# Antibody replacements at a DUF2442 protein surface

The antibody Fv described here covers the N-terminal segment of a bacterial DUF2442 domain-containing protein, along with neighbouring tyrosine-rich strands and several acidic side chains.

Target sequence: MATATFEVKTYEIKIARELNASSDGTKLKFPAYILCRGEGYHVVVYVLDDTSPVPANTFIPERKRGTIFVPRWQFEWFVDLLRNETPVYCYLNNDAPNWNALYTGQEPVGEHEL

Starting heavy and light sequences: VH: QVQLVQSGAEVKKPGSSVKVSCKASGGKLHDYSDSWVRQAPGQGLEYLGWIVPVLGFIKYNEKFKGRVTITADKSTSTAYMELSSLRSEDTAVYYCARSSVKTEDDGGLDYWGQGTMVTVSS VL: DVVMTQSPLSLPVTLGQPASISCRSSQSLVSEYGTTYLYWFQQRPGQSPRRLIYKVSNRASGVPDRFSGSGSGTDFTLKISRVEAEDVGVYYCMQNRKLIPTFGQGTKLEIK

Modelled complex:
């Protein structure tokens, strides 16, 4: 088991009627993705439509690469987090990849300048 | 530099419960996972489980599932391990240990508490 | 379920002489991308464990270079090139290939 946590430094959003990619040998069709990068790592958040089977998340520590597969209704949650919060972190786990997540640090309410 | 300080030794009767605390200082909360490992007298090391405090993810050793509860209080940087239905075989030193979850961390146990002796006797 | 087996369980050594400890796993510790999740710990008398070696052969910070790790797959070795008095204690191998790590039985190193 290996884990990684990195601060997201940049992100990219792509939206189309149909996007195509390969994720670890699997060919995927999907309407949107978010690519998050930082500290030499990246994670791709694949946004799936309601009719797609949900692939398993991955983390390949040797390639510093992770995936998170989410339903369409979570897309705005990830975009909102990235647009409105800093710092944003990513947690990745190769043996429990369903734990892969974006998150913020713990900040006391009223001590943080928004 | 992380320091882990555990609660003091406890003497318990069979069938009761014990809750051991582990307070951390130094480091950022998201940089660590908290692990619990025990050592019976004259014996080796045995994993109980671990938690990622900022995300609340928990993994238990199946040997102890149903008897062990691992929690964390993020506001105080304190982890807890509670073991219920105690038996004499649970007499051991209980350690907390932290793995760094930093960028290139392999999940090793980098920091160890001083240990908490739990004695279960009738 | 990964069983870690150490040998010897007791290791008397003369000061300044080399020491070697074997560890064998019941399953391969290699990921599909080539990383091997095998670790070594030292526990001095009356102290908490201390990490010595991570991922087979990498020394942890502050660990003297007389400690070295080697091995592959299921068979691993910790070596101490010249044993010093401060090396007395119990040595454990650990696998972290699975979500719940498991330890070897320990090898007690003593100065004879």
């Amino acid at each position: 088991m290996a884990t990684a946590t990195f601060e997201v430094k940049t992100y990219e959003i792509k939206i189309a009627r149909e996007l195509n990619a390969s994720s670890d040998g699997t060919k995927l069709k999907f309407p949107a993705y978010i690519l998050c990068r930082g500290e030499g790592y990246h994670v791709v958040v694949y946004v799936l439509d309601d009719t797609s089977p949900v692939p398993a998340n991955t983390f390949i520590p040797e390639r510093k690469r992770g995936t998170i597969f989410v339903p369409r209704w979570q897309f705005e949650w990830f975009v909102d987090l990235l647009r409105n919060e800093t710092p944003v972190y990513c947690y990745l786990n190769n043996d429990a990849p369903n734990w892969n997540a974006l998150y913020t640090g713990q900040e006391p309410v009223g001590e943080h300048e928004l | 530099q992380v320091q882990l300080v555990q609660s003091g030794a406890e003497v318990k009767k069979p069938g009761s419960s014990v809750k051991v605390s582990c307070k951390a200082s130094g480091g950022k909360l998201h940089d660590y996972s908290d692990s619990w490992v025990r050592q019976a007298p004259g014996q080796g090391l045995e994993y109980l489980g671990w938690i990622v405090p900022v995300l609340g993810f928990i993994k238990y050793n199946e040997k102890f599932k149903g008897r062990v509860t691992i929690t964390a209080d993020k506001s105080t940087s304190t982890a807890y391990m509670e073991l219920s239905s105690l038996r004499s075989e649970d007499t051991a030193v209980y350690y907390c240990a932290r793995s760094s979850v930093k960028t290139e961390d392999d999940g090793g146990l980098d920091y160890w508490g001083q240990g908490t002796m739990v004695t279960v006797s009738s | 379920d990964v069983v870690m087996t150490q040998s010897p369980l007791s290791l008397p050594v003369t000061l300044g002489q080399p020491a070697s400890i074997s560890c064998r796993s019941s399953q391969s510790l290699v990921s599909e991308y080539g990383t091997t999740y095998l670790y070594w710990f030292q526990q001095r008398p009356g102290q908490s464990p201390r990490r010595l070696i991570y991922k087979v052969s990498n020394r942890a910070s502050g660990v003297p270079d007389r400690f070295s790790g080697s091995g592959s797959g299921t068979d691993f070795t910790l070596k101490i090139s010249r044993v010093e008095a401060e090396d007395v204690g119990v040595y454990y191998c650990m696998q972290n290939r699975k979500l719940i790590p498991t330890f070897g039985q320990g090898t007690k190193l003593e100065i004879k």

Residues are numbered sequentially along each chain, not by an antibody scheme. All structures and binding outcomes are computational estimates, and none has been measured. Each step modifies the parent sequence, meaning the best design up to that point.

In the starting model, heavy CDR2 lies against target Y91, W99 and Y103. Light CDR1 meets target I60 and E62, while heavy W50, light Y37 and light CDR3 gather around target M1.

## Step 1: heavy I58W

Heavy I58, in CDR2, only grazes target W99. Replacing it with tryptophan is expected to hurt, so the parent sequence stays. The variant has no reliable pose, but the large ring may disturb the adjacent heavy F57.

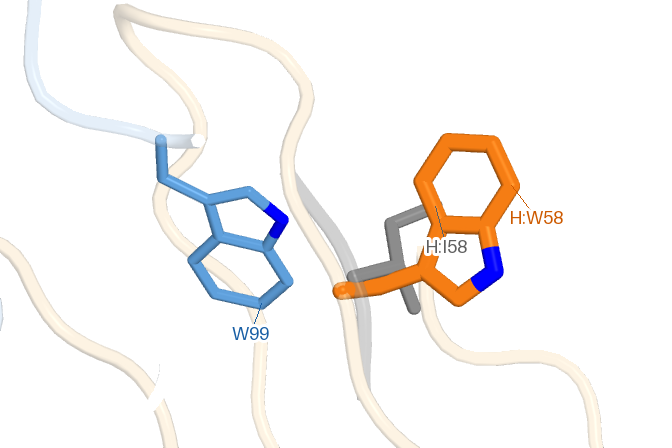
Heavy I58W beside target W99, with the old side chain gray, the new one orange and the target's residues blue. These views use one predicted model apiece and draw its polar contacts as dashes; the text follows the consensus of the predictions, so the two can differ.

## Step 2: heavy V101E

Heavy V101, in CDR3, forms a backbone-to-backbone hydrogen bond with target T5. Glutamate here is about level by the score and is not kept. It finds no lasting partner, but heavy D105 gains a backbone bond to target T3, which may offset the loss.

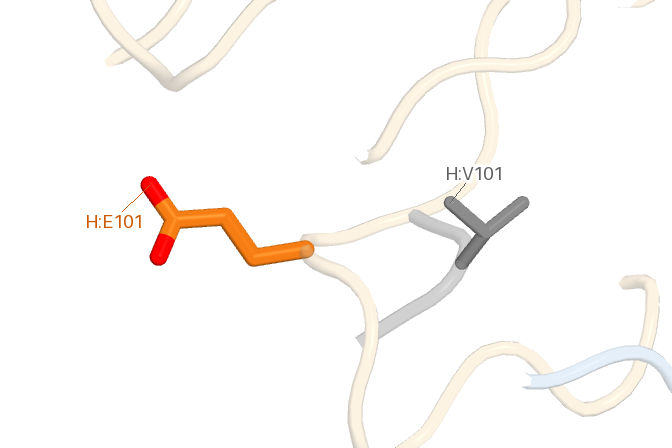
Heavy V101E, with the old binder laid onto the new pose and no target residue near enough to draw.

## Step 3: heavy V52I/light Y37L

Heavy V52 in CDR2 rests on target Y91, and light Y37 in CDR1 covers target M1 and A2. Together, the replacements are predicted to destabilize the complex greatly, and both are dropped. No dependable pose emerges, and this step cannot separate the effect of enlarging the valine from that of removing the aromatic ring.

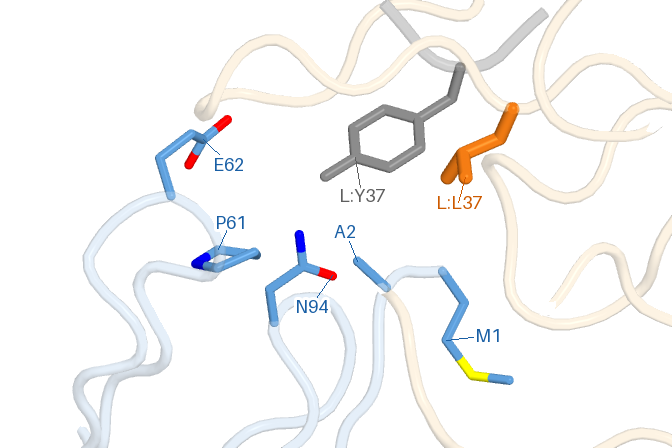
Light Y37L with target M1, A2, P61, E62 and N94.

## Step 4: heavy V101I

Heavy V101, bonded through its backbone to target T5, now becomes isoleucine. The result is inferior by the score, and valine stays. With the pose uncertain, contacts offer no explanation. Since glutamate is tolerated, branched bulk may matter more than length.

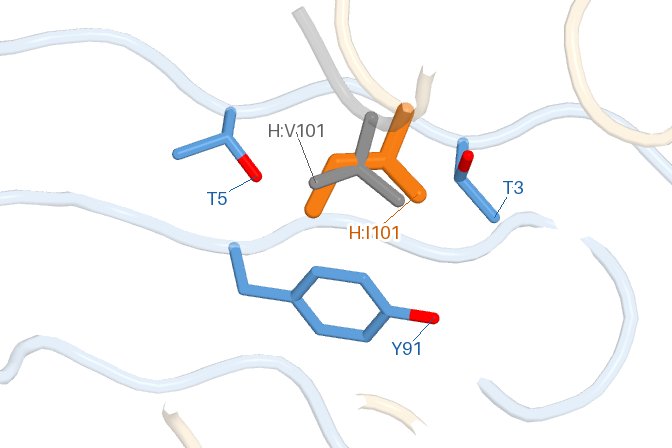
Heavy V101I with target T3, T5 and Y91.

## Step 5: light L99I

Light L99, in CDR3, sits against target M1, D95 and A96. Its isomer isoleucine is expected to hurt binding and is set aside. The model cannot place this variant with confidence; branching closer to the backbone may spoil the fit.

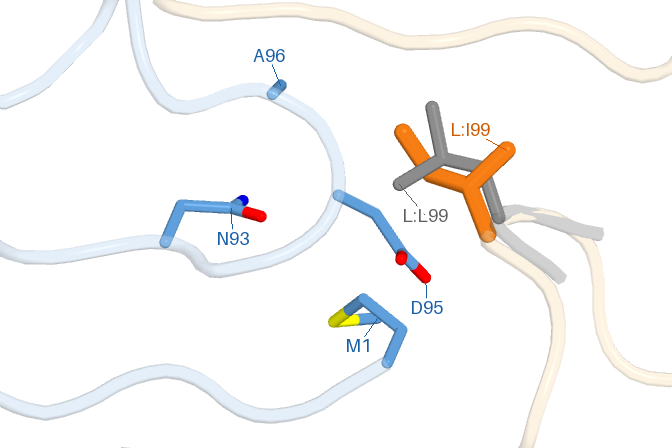
Light L99I with target M1, N93, D95 and A96.

## Step 6: heavy L55F

Heavy L55, in CDR2, touches both target Y91 and Y103. Phenylalanine is far inferior by the score, so leucine remains. There is no trustworthy pose to inspect, but a larger, rigid ring plausibly fits poorly against the two tyrosines.

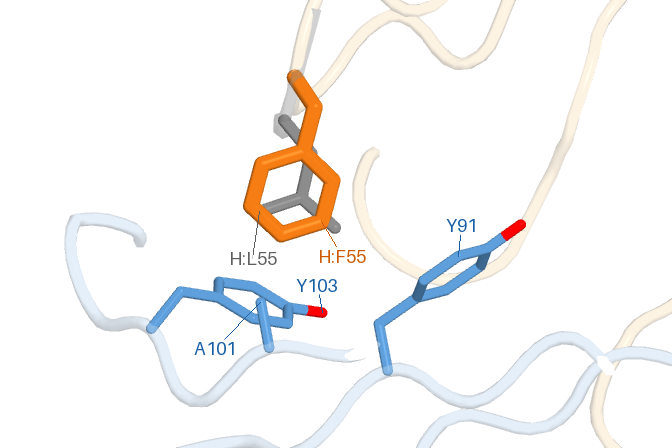
Heavy L55F with target Y91, A101 and Y103.

## Step 7: heavy T103V

Heavy T103, in CDR3, has no consistent contact with the target. Valine, which swaps its hydroxyl for a methyl, is predicted to stabilize the complex and enters the parent sequence.

Heavy V103 pairs its backbone with that of target T5, lies against target E39 and Y41, and makes a further hydrogen bond from its backbone to that tyrosine. A nonpolar side chain of the same shape is probably easier to bury, letting the loop settle against the target strand.

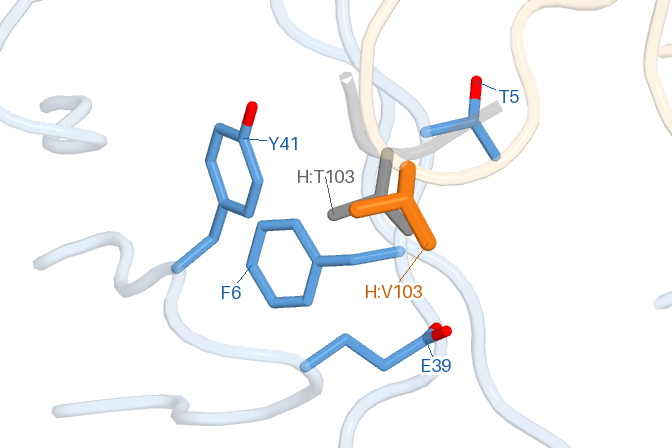
Heavy T103V with target T5, F6, E39 and Y41.

## Step 8: heavy F57M

Heavy F57, in CDR2, spans target Y91 and W99. A methionine here is expected to hurt and is not adopted. It reaches only target W99, suggesting that the broad, flat ring is better at engaging both aromatic residues.

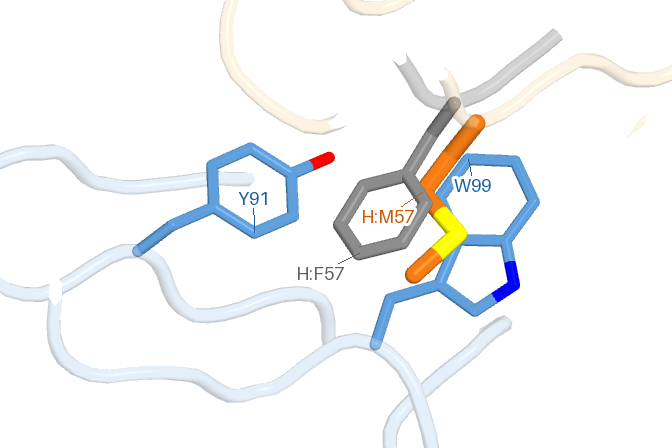
Heavy F57M with target Y91 and W99.

## Step 9: heavy D31R/light S31R

Both CDR1 loops receive an arginine. Beforehand, heavy D31 hydrogen-bonds to target Y103, and light S31 to target E62. The pair is superior by the score, and both replacements carry forward.

Heavy R31 forms a salt bridge with target E39, and light R31 forms one with target D95. They also lie against target T5 and N94, respectively, and bond to those backbones. Elsewhere, heavy H30 meets target V109 and the light L99 backbone bonds to target D95, while heavy V101 loses its bond to target T5 and light R97 its bridge to target D95. Matching the acidic surface is the likely benefit, although neither arginine can be credited alone.

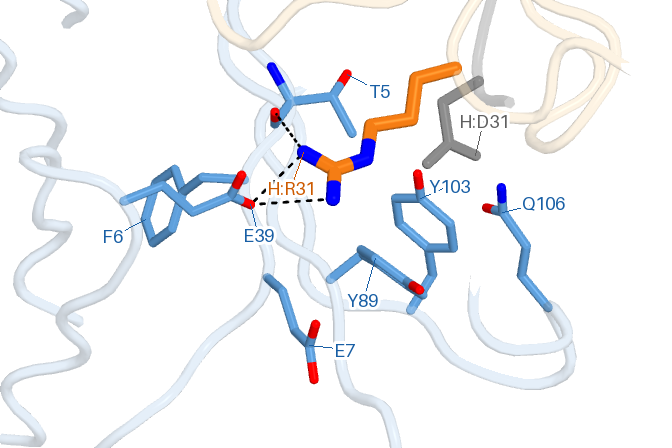
Heavy D31R with nearby target residues, including T5, E39, Y89 and Y103.

## Step 10: heavy S33Y

Heavy S33 is a small CDR1 residue with no regular target partner. Tyrosine is expected to help, and this variant becomes the parent sequence.

The new ring reaches target M1, probably filling space that serine leaves open. Heavy H30 also moves from target V109 to Y89 and Y103, hydrogen-bonding to the latter, while light L99 gives up its backbone bond to target D95.

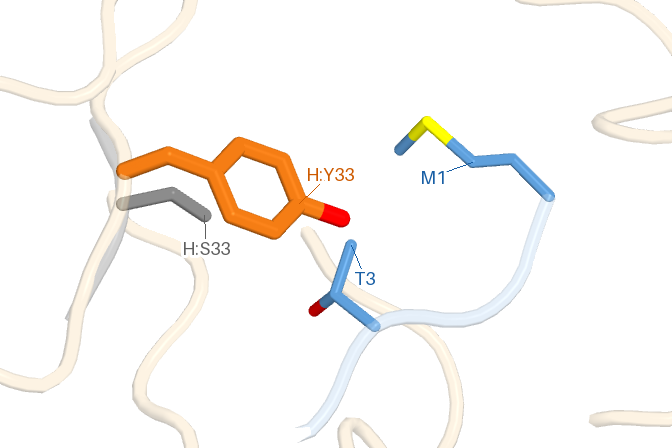
Heavy S33Y with target M1 and T3.

## Step 11: light N96H

Light N96, in CDR3, shares a backbone hydrogen bond with target M1. Histidine is predicted to leave stability about the same, so asparagine stays. The bond survives and the new residue adds packing against target M1. The main chain may supply most of what this position contributes.

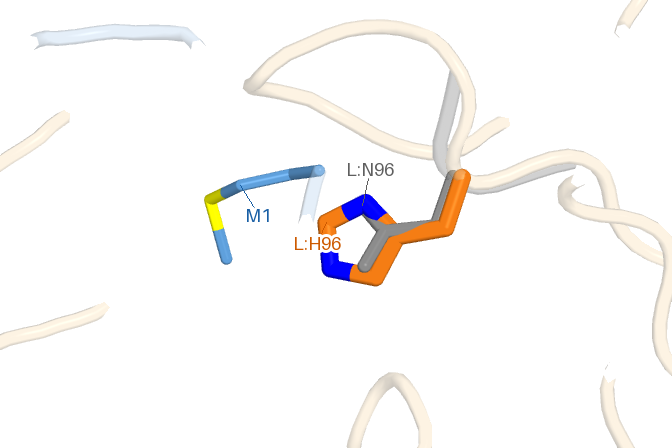
Light N96H with target M1.

## Step 12: heavy R31K

Heavy R31 now touches target T5 and Y89, bonds to the T5 backbone and bridges to target E39. Lysine is predicted to destabilize the complex, and arginine is retained.

The salt bridge and packing against target T5 persist, but the backbone bond and target Y89 contact disappear. Heavy H30 also loses its bond to target Y103, and heavy V52 its contact with target Y91. Charge alone seems insufficient: arginine's flat guanidinium group can pack and donate hydrogen bonds in several directions.

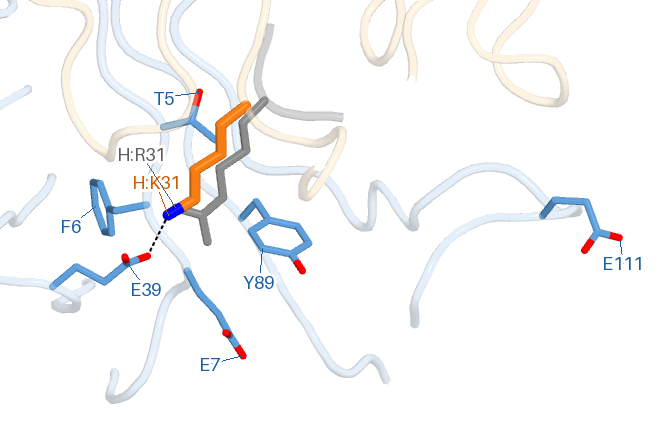
Heavy R31K with nearby target residues, including T5, E39 and Y89.

## Step 13: light Y37I

In the current parent sequence, light Y37 covers target M1 and A2 and hydrogen-bonds to target N94. Isoleucine is expected to hurt severely and is discarded.

It holds no steady contact. Light R31 leaves target N94 and D95 for P61 and E62, and light T35 gains packing against target E62. The tyrosine may therefore help position its loop as well as hold the target's N-terminus.

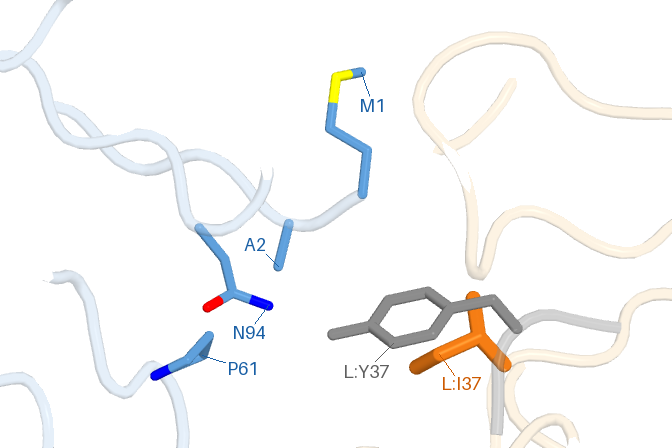
Light Y37I with target M1, A2, P61 and N94.

## Step 14: light Y37L

Light Y37, with the same contacts to target M1, A2 and N94, becomes leucine. This variant is far inferior by the score, leaving the parent sequence unchanged.

Leucine merely brushes target M1, and the pose shifts. Heavy H30 and V101 gain backbone bonds to target T5, while heavy H30 loses its bond to target Y103, heavy R31 its packing on target T5, and heavy V103 its contact with target E39. Like isoleucine, leucine probably lacks the reach and hydroxyl needed here. This replacement could account for step 3, although the parent sequence differs and heavy V52I remains untested alone.

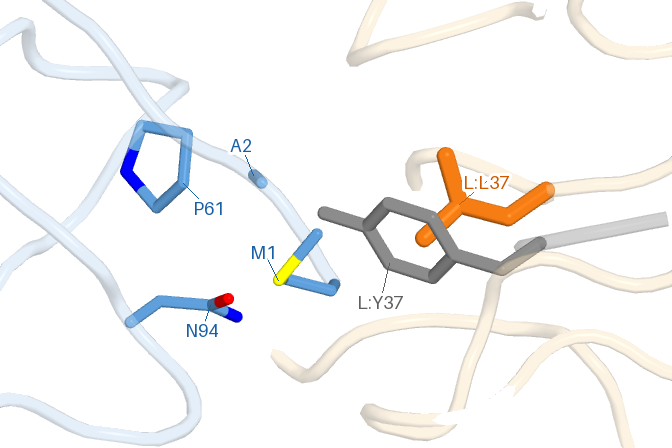
Light Y37L with target M1, A2, P61 and N94.

## Heavy D31R/S33Y/T103V with light S31R

The best design is the one from step 10. It is far superior to the start by the score, and its interface is predicted with moderate confidence.

Final sequences: VH: QVQLVQSGAEVKKPGSSVKVSCKASGGKLHRYYDSWVRQAPGQGLEYLGWIVPVLGFIKYNEKFKGRVTITADKSTSTAYMELSSLRSEDTAVYYCARSSVKVEDDGGLDYWGQGTMVTVSS VL: DVVMTQSPLSLPVTLGQPASISCRSSQSLVREYGTTYLYWFQQRPGQSPRRLIYKVSNRASGVPDRFSGSGSGTDFTLKISRVEAEDVGVYYCMQNRKLIPTFGQGTKLEIK

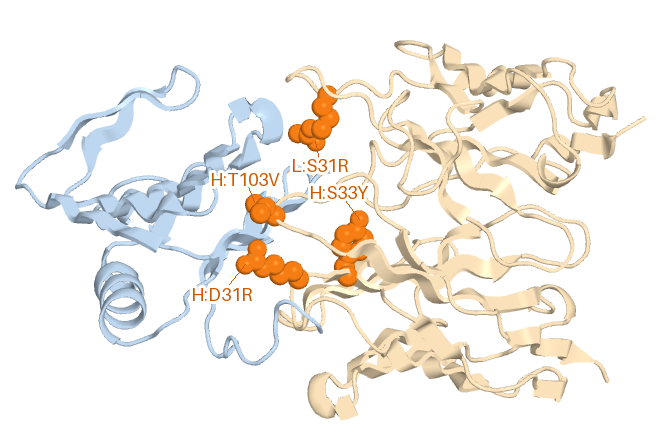
The whole final complex, with the target pale blue, the binder pale orange and side chains that differ from the start as orange spheres.

Around target M1, the predictions favor an aromatic enclosure of light Y37, heavy Y33 and heavy W50, supported by light L99 and the backbone of light position 96. Along the target's first strand, they favor backbone pairing, with a small nonpolar valine at heavy position 103. Target E39 and D95 are matched by arginines at heavy and light position 31, introduced as a pair. The aromatic patch of target Y91, W99 and Y103 suits leucine at heavy 55 and phenylalanine at heavy 57.

The predictions weigh most strongly against leucine or isoleucine at light 37 and phenylalanine at heavy 55. They also disfavor methionine at heavy 57, tryptophan at heavy 58, and even the conservative heavy R31K, heavy V101I and light L99I. This surface appears to want particular side-chain shapes as well as suitable charge and hydrophobicity.